# Reading a minibinder interface on a phage terminase small subunit

The surface under this binder is mostly helical: two stretches of helix, the loop that joins them, and a few residues nearby. Leucines, alanines, a valine, a proline and a tyrosine make it largely nonpolar, with glutamates and a lysine adding charge. It belongs to a phage terminase small subunit from Morganella morganii, of which the sequence here may be one domain.

Target sequence: IMGGSIFRRHVMRVSAQQDAQQRNPQTQTGTAYTQMTLMMNADRRRLKRIQSFERKAAVKREMLPNYAPWVGGILASGRGQQDDVLMRVMLWRIDAGDFNGALDIADYALRHGLKMPENHTRTTGCAIAEEIADMAEKMYAAKTPVPLDVLTRTLSL

The binder has 64 residues and lays two helices against this surface.

Starting design: QRISDEEYEAYREAMRDALAESRRLTEAAEANGDSDDLLERIFAAEREFFRVLRELARAYFGDR

A model of the two together, with the target as the first chain:
């Protein structure tokens, strides 16, 4: 989606690293994080107009590469500050079937005690377990097992 | 963190057992070809894994 992708991906990755190192541990917003939040809010509005889980999942697969450099930067250099963009990307990766990408985020989030976005009715660990299990049931309805390496990684959490 | 080490390991052992069963069935399907019966048994093993995972998460991370 982005032209000149190597340069843009590098700039986004570096911006995430700098933001992670500079952001106050409180819920204070950095400029780069604000830009990511605006992009995510636009994507969330597009998703709201879609009714089907399968069509939403396909659109999520389309959107997710735009967030990969941010995620990479935060996972590499983040200090555990709350990041609702990161947590929503984790959930979108589950829905899109990218369990390994979701588990990369889950490992970081659990190590640092990150909270689920906006709604704090579930602990992060319970939310991750429930969302993976729910997606697994959709896969079984489509006659597809969850890959063994995903189960192995989930056990390791 | 209100779970004993013994309870934690019991949950993890149950999850390992379910994973091992799924691995066994998957290897059987690769060796002998898929069947609806093998696939349903794989789903059952994976469902057991996730059933225990959800239980462990609730016990380990908090009251729900």
């Amino acid at each position: 989606i982005m032209g000149g992708s190597i340069f843009r991906r590098h700039v986004m990755r570096v911006s995430a690293q700098q933001d992670a190192q500079q952001r106050n541990p409180q819920t204070q917003t950095g400029t780069a994080y604000t830009q990511m939040t605006l992009m995510m809010n636009a994507d969330r509005r597009r998703l709201k107009r879609i009714q089907s889980f399968e069509r939403k999942a396909a659109v999520k697969r389309e959107m997710l590469p735009n967030y990969a450099p941010w995620v990479g930067g935060i996972l590499a250099s983040g200090r555990g500050q709350q990041d609702d963009v990161l947590m929503r990307v984790m959930l979108w990766r589950i829905d899109a079937g990218d369990f390994n990408g979701a588990l990369d985020i889950a490992d970081y989030a659990l190590r640092h005690g990150l909270k689920m976005p906006e709604n704090h009715t579930r602990t992060t660990g319970c939310a991750i377990a429930e969302e993976i299990a729910d997606m697994a049931e959709k896969m079984y309805a489509a006659k597809t097992p969850v890959p063994l390496d995903v189960l192995t990684r989930t056990l390791s959490l | 963190q209100r779970i004993s080490d013994e309870e934690y390991e019991a949950y993890r052992e149950a999850m390992r057992d379910a994973l091992a069963e799924s691995r066994r069935l998957t290897e059987a399907a690769e060796a002998n070809g898929d069947s609806d019966d093998l696939l349903e048994r794989i789903f059952a093993a994976e469902r057991e894994f996730f059933r225990v995972l959800r239980e462990l998460a609730r016990a380990y991370f908090g009251d729900r």

Nothing here is measured at the bench: every structure and every outcome is a computed prediction. Each variant makes one substitution in the incumbent, the best design so far, and is compared with it.

## 1. M15I

Met15, in the binder's first helix, rests against the target's Leu155. What happens if M15I puts a branched hydrophobic side chain in its place?

Prediction: Affinity decreases sharply in the model, and the starting design remains the incumbent.

Ile15 still reaches Leu155, but the binder's second helix suffers: Phe49 and Leu53 lose the target's Thr154, and Phe50 loses Val146. Isoleucine branches close to the backbone and is less adaptable than methionine, so it may disturb how both helices sit.

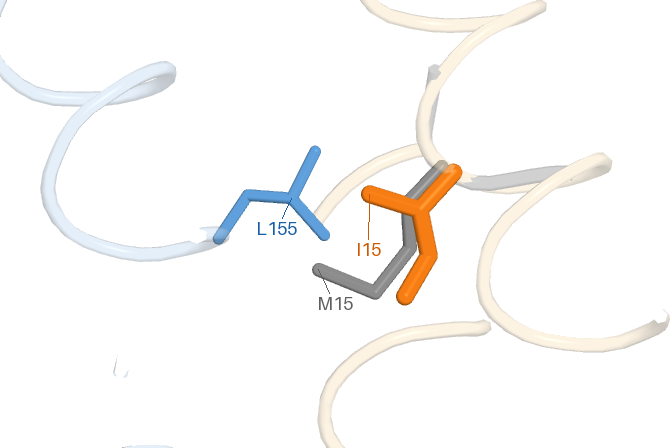
M15I beside the target's Leu155, with the old side chain gray, the new one orange and target residues blue. In every panel, a dashed line is a polar contact in that particular model; the text goes by what most predictions agree on, which may be fewer bonds.

## 2. E46Q

Glu46, in the binder's second helix, hydrogen-bonds to the target's Tyr140 and the backbone of Val146, while nestling against both, Pro145 and Leu151. How does E46Q, which keeps the shape and removes the charge, compare?

Prediction: Computed binding goes up, and this variant becomes the incumbent.

Gln46 makes the same contacts. Farther away, the binder's Asp63 now meets the target's Arg122 and Cys126 and hydrogen-bonds to the backbone of Thr123. A neutral amide may be easier to bury in this setting, but the unchanged local contacts leave the cause uncertain.

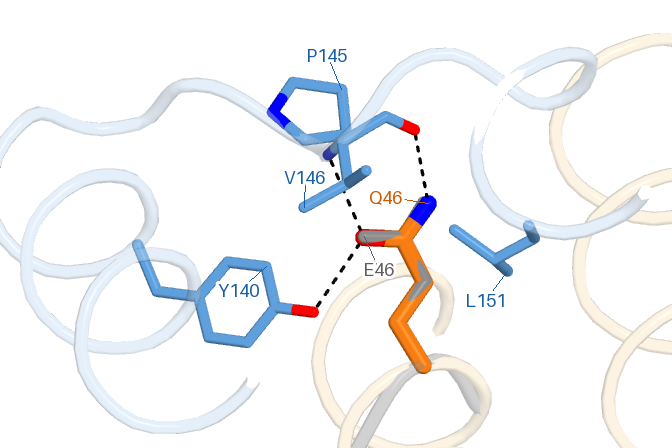
E46Q among the target's Tyr140, Pro145, Val146 and Leu151.

## 3. L38V

Leu38, in the binder's second helix, has no lasting contact with the target. Does shortening it with L38V matter?

Prediction: The computed affinity is essentially unchanged, so the incumbent stays.

Val38 is equally out of reach, which probably explains the tolerance. The binder's Asp63 loses its contact with the target's Arg122 at no evident cost.

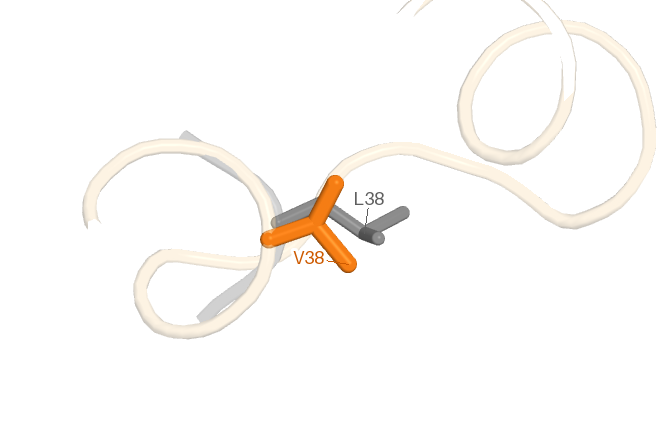
L38V, with no target residue near enough to be drawn.

## 4. S22Y

Ser22, in the binder's first helix, only grazes the target's Leu148. What does S22Y do by placing an aromatic ring there?

Prediction: This substitution is expected to reduce affinity greatly, and it is dropped.

Tyr22 lies against the target's Leu148 and Leu151 and hydrogen-bonds to the backbone of Val146, while the binder's Arg54 gains a salt bridge to Asp134. However, the binder's Gln46 loses both its hydrogen bond and its packing with Tyr140, and Thr26 loses Leu148. The ring seems to make room for itself at its neighbours' expense.

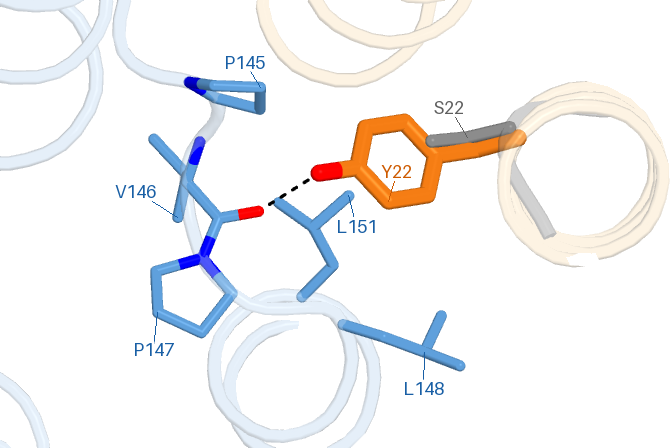
S22Y with the target's Pro145, Val146, Pro147, Leu148 and Leu151.

## 5. S22A

The incumbent still has Ser22 at the edge of the target's Leu148. What if S22A simply removes the hydroxyl?

Prediction: The variant ranks about level with the incumbent, which keeps its serine.

Ala22 brushes Leu148 just as lightly. The hydroxyl appears dispensable, and small size may be what the two residues usefully share.

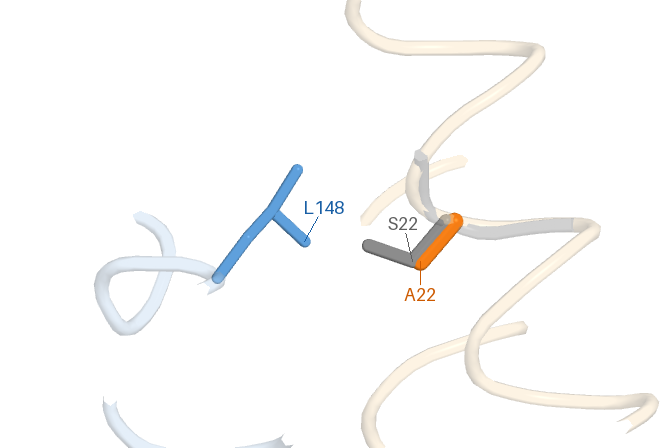
S22A next to the target's Leu148.

## 6. D63Q

Asp63, in the binder's tail, touches the target's Arg122, Thr123 and Cys126 and hydrogen-bonds to Thr123, but sits near the like charge of Glu130. How does the neutral replacement D63Q fare?

Prediction: Computed binding holds steady, and Asp63 is retained.

Gln63 keeps no stable contact with the target. Relief from repulsion might offset the lost hydrogen bonds, or this end of the chain may contribute little either way.

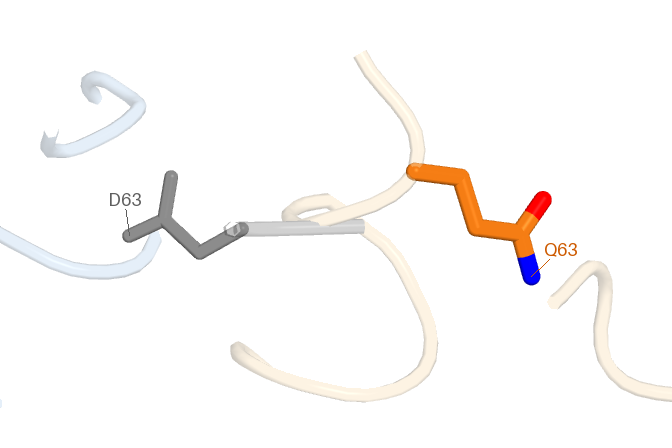
D63Q, with the old binder laid onto the new pose and no target residue close enough to draw.

## 7. F50G

Phe50, in the binder's second helix, sits among the target's Ile132, Ala133, Ala136, Val146 and Leu151. What follows when F50G removes the side chain?

Prediction: The modelled affinity is lower, and the incumbent stands.

Gly50 has no sustained contact with the target. The likely cost is a nonpolar patch left uncovered, perhaps compounded by glycine's tendency to loosen a helix.

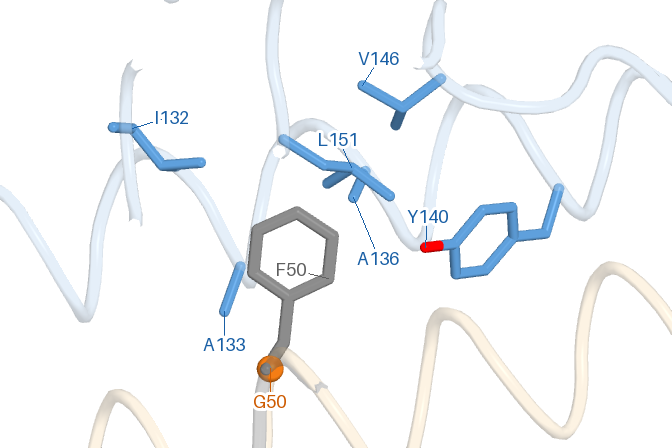
F50G facing the target's Ile132, Ala133, Ala136, Tyr140, Val146 and Leu151.

## 8. S22M

Back at the binder's Ser22, which just skims the target's Leu148, what comes of the long, flexible side chain supplied by S22M?

Prediction: Computed binding goes down steeply, so serine stays.

Met22 presses against the target's Leu148 and Leu151, and no other contact is lost, so the contacts alone do not explain the drop. With tyrosine also costly and alanine tolerated, the simplest inference is that this spot has little room.

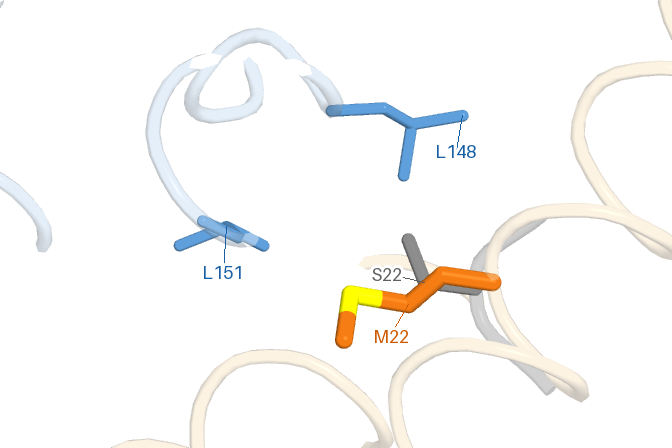
S22M beside the target's Leu148 and Leu151.

## 9. R47W

Arg47, in the binder's second helix, lies along the target's Glu137 and Tyr140 and forms a salt bridge with Glu137. What is the effect of trading it for a large ring with R47W?

Prediction: The variant ranks far worse and is set aside.

Trp47 touches Glu137, but the salt bridge and the Tyr140 contact are gone. The binder's Arg54 picks up salt bridges to Asp134 and Glu137, its Ile42 settles against Pro145, and its Phe61 leaves Thr123. These scattered changes suggest that the rigid ring shifts the helix.

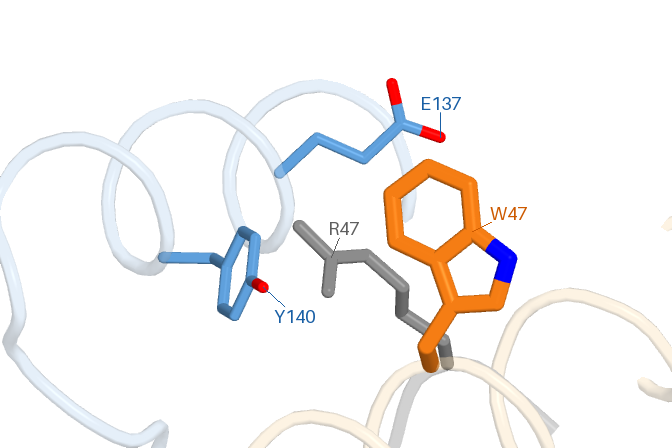
R47W with the target's Glu137 and Tyr140.

## 10. Q46L

The binder's Gln46 hydrogen-bonds to the target's Tyr140 and Val146 backbone, with Pro145 and Leu151 close around it. How does the wholly nonpolar side chain of Q46L do here?

Prediction: A large decrease in affinity is computed, and Gln46 is kept.

The model cannot place this variant on the target with confidence, so its contacts cannot be read. Leucine's side chain can form neither hydrogen bond, which plausibly removes an anchor that both glutamate and glutamine provide.

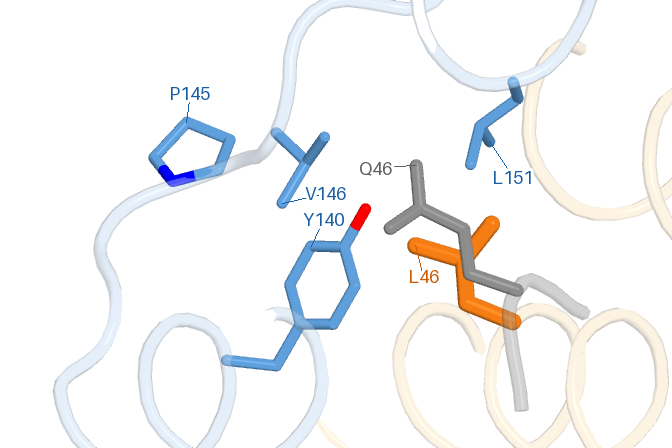
Q46L with the target's Tyr140, Pro145, Val146 and Leu151.

## 11. L53H

Leu53, in the binder's second helix, touches the target's Ala129 and Thr154. What changes when L53H introduces a polar ring?

Prediction: The substitution is expected to enhance affinity. The new incumbent carries E46Q+L53H.

His53 touches the same residues, and the binder's Asp63 loses the target's Arg122. A flat, partly polar ring may suit a site shared by alanine and threonine, but no new contact accounts for the gain.

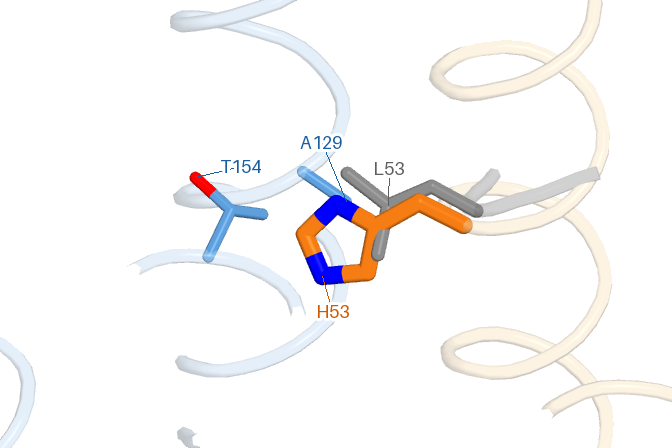
L53H near the target's Ala129 and Thr154.

## 12. Q46E

The binder's Gln46 still sits among the target's Tyr140, Pro145, Val146 and Leu151. With His53 now present, what does restoring the charge through Q46E do?

Prediction: There is no clear change in computed affinity, and the incumbent keeps Gln46.

Glu46 preserves the packing and the hydrogen bonds to Tyr140 and Val146, while the binder's Asp63 touches and hydrogen-bonds to the target's Thr123. Glutamine's earlier advantage does not show in this background, so hydrogen bonding probably matters more here than charge.

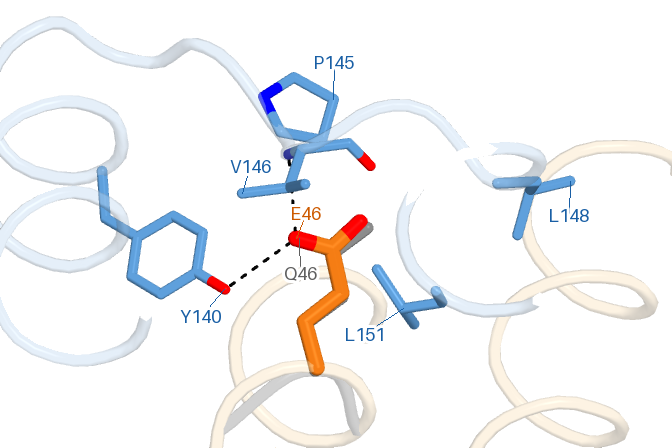
Q46E surrounded by the target's Tyr140, Pro145, Val146, Leu148 and Leu151.

## 13. R23M

Arg23, in the binder's first helix, leans on the target's Leu148. Does it matter that R23M takes away the positive charge?

Prediction: Modelled affinity stays about where it is, and Arg23 remains.

Met23 leans on Leu148 too. The contact probably needs only a nonpolar stretch of side chain, which both residues offer.

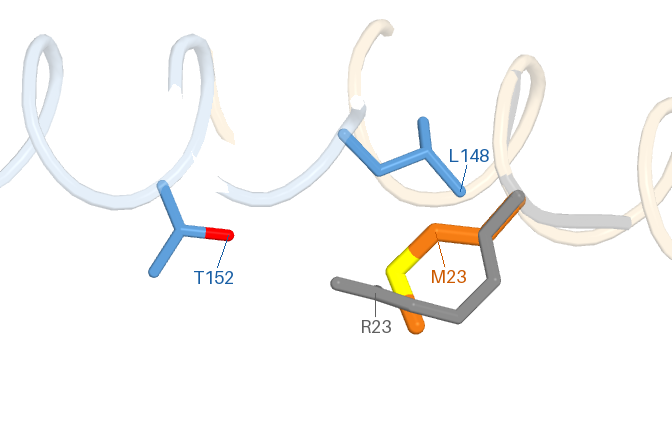
R23M near the target's Leu148 and Thr152.

## 14. R47K

The binder's Arg47 runs alongside the target's Tyr140 and pairs with Glu137. How does another basic residue, introduced by R47K, compare?

Prediction: The two designs rank about the same, leaving the incumbent in place.

Lys47 touches both target residues but forms no salt bridge. That bridge therefore seems an unlikely sole cause of tryptophan's penalty. A flexible, positive side chain that reaches Tyr140 may be enough.

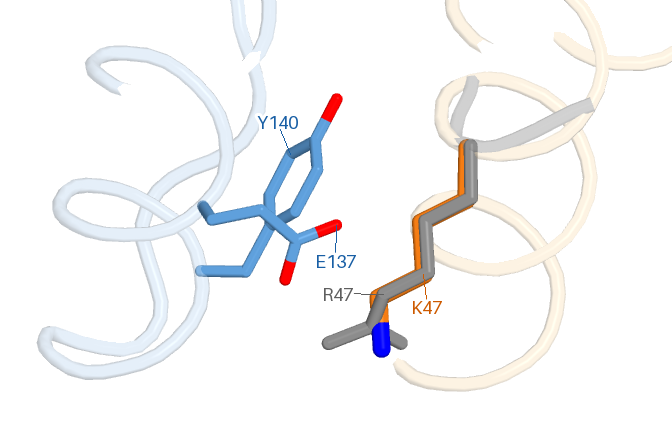
R47K alongside the target's Glu137 and Tyr140.

## 15. I42F

Ile42, in the binder's second helix, makes only glancing contact with the target's Pro145. What happens when I42F enlarges it?

Prediction: Computed affinity is much lower, and the substitution is not carried forward.

Phe42 does rest on Pro145, but the binder's Gln46 loses its own contact with that proline. Elsewhere, the binder's Arg58 gains a salt bridge to Glu130, and Asp63 touches Thr123. As with Tyr22, added bulk appears to intrude on the site around Gln46.

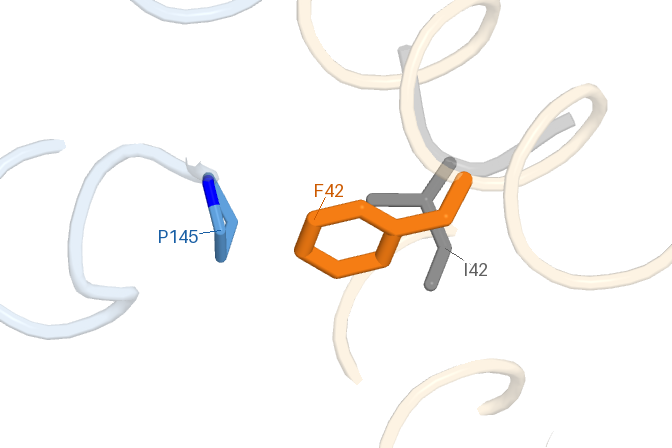
I42F next to the target's Pro145.

## 16. L39W

Leu39, a turn earlier in the same binder helix, touches the target's Lys143 in the incumbent. What does the bulk of L39W do here?

Prediction: Computed binding goes neither up nor down appreciably, so Leu39 stays.

Trp39 contacts the target's Pro145 instead of Lys143. This position lies toward the rim of the interface, where a large ring probably has room without adding much.

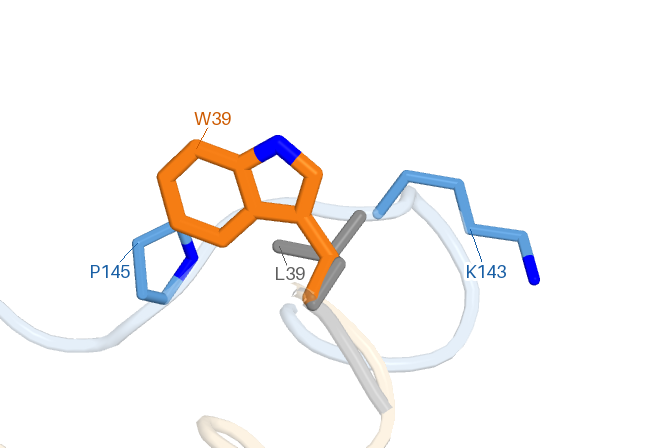
L39W near the target's Lys143 and Pro145.

## 17. L19M

Leu19, in the binder's first helix, lies against the target's Leu151 and Thr152. How does the unbranched side chain of L19M compare?

Prediction: The expected affinity is much the same, and the incumbent is unchanged.

Met19 keeps both contacts, suggesting that either medium-sized hydrophobic residue can cover this patch.

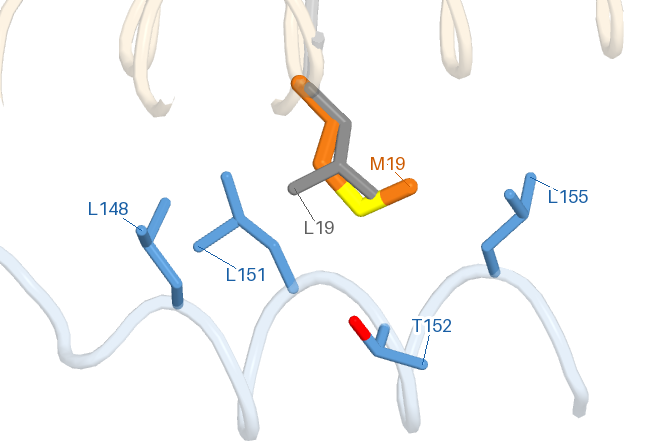
L19M facing the target's Leu148, Leu151, Thr152 and Leu155.

## The resulting design

The best design overall is E46Q+L53H. It ranks far better than the start in predicted binding, and its interface is modelled with confidence.

Final sequence: QRISDEEYEAYREAMRDALAESRRLTEAAEANGDSDDLLERIFAAQREFFRVHRELARAYFGDR

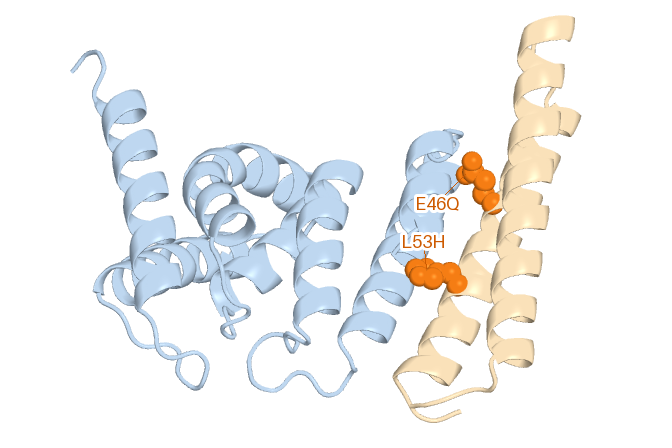
The final complex, with the target pale blue, the binder pale orange and the side chains that differ from the start as orange spheres.

## What does this target want from a binder?

The predictions favor a polar anchor amid nonpolar packing. Binder position 46 does best with glutamine or glutamate, hydrogen-bonded to the target's Tyr140 and Val146 backbone, while Phe50 covers the adjacent hydrophobic patch. The binder's Phe43, Phe49 and Phe61 extend that packing, although no variant tests them.

Around this core, the model prefers histidine to leucine at binder position 53, and methionine to isoleucine at 15. It accepts arginine or lysine at 47, leucine or methionine at 19, and small serine or alanine at 22. Positions 23, 38, 39 and 63 tolerate the alternatives tried.

The predictions argue against leucine at 46, glycine at 50, tryptophan at 47 and extra bulk at 22 or 42. Near the target's Pro145 and Leu148, they favor leaving the anchor undisturbed over reaching for another contact.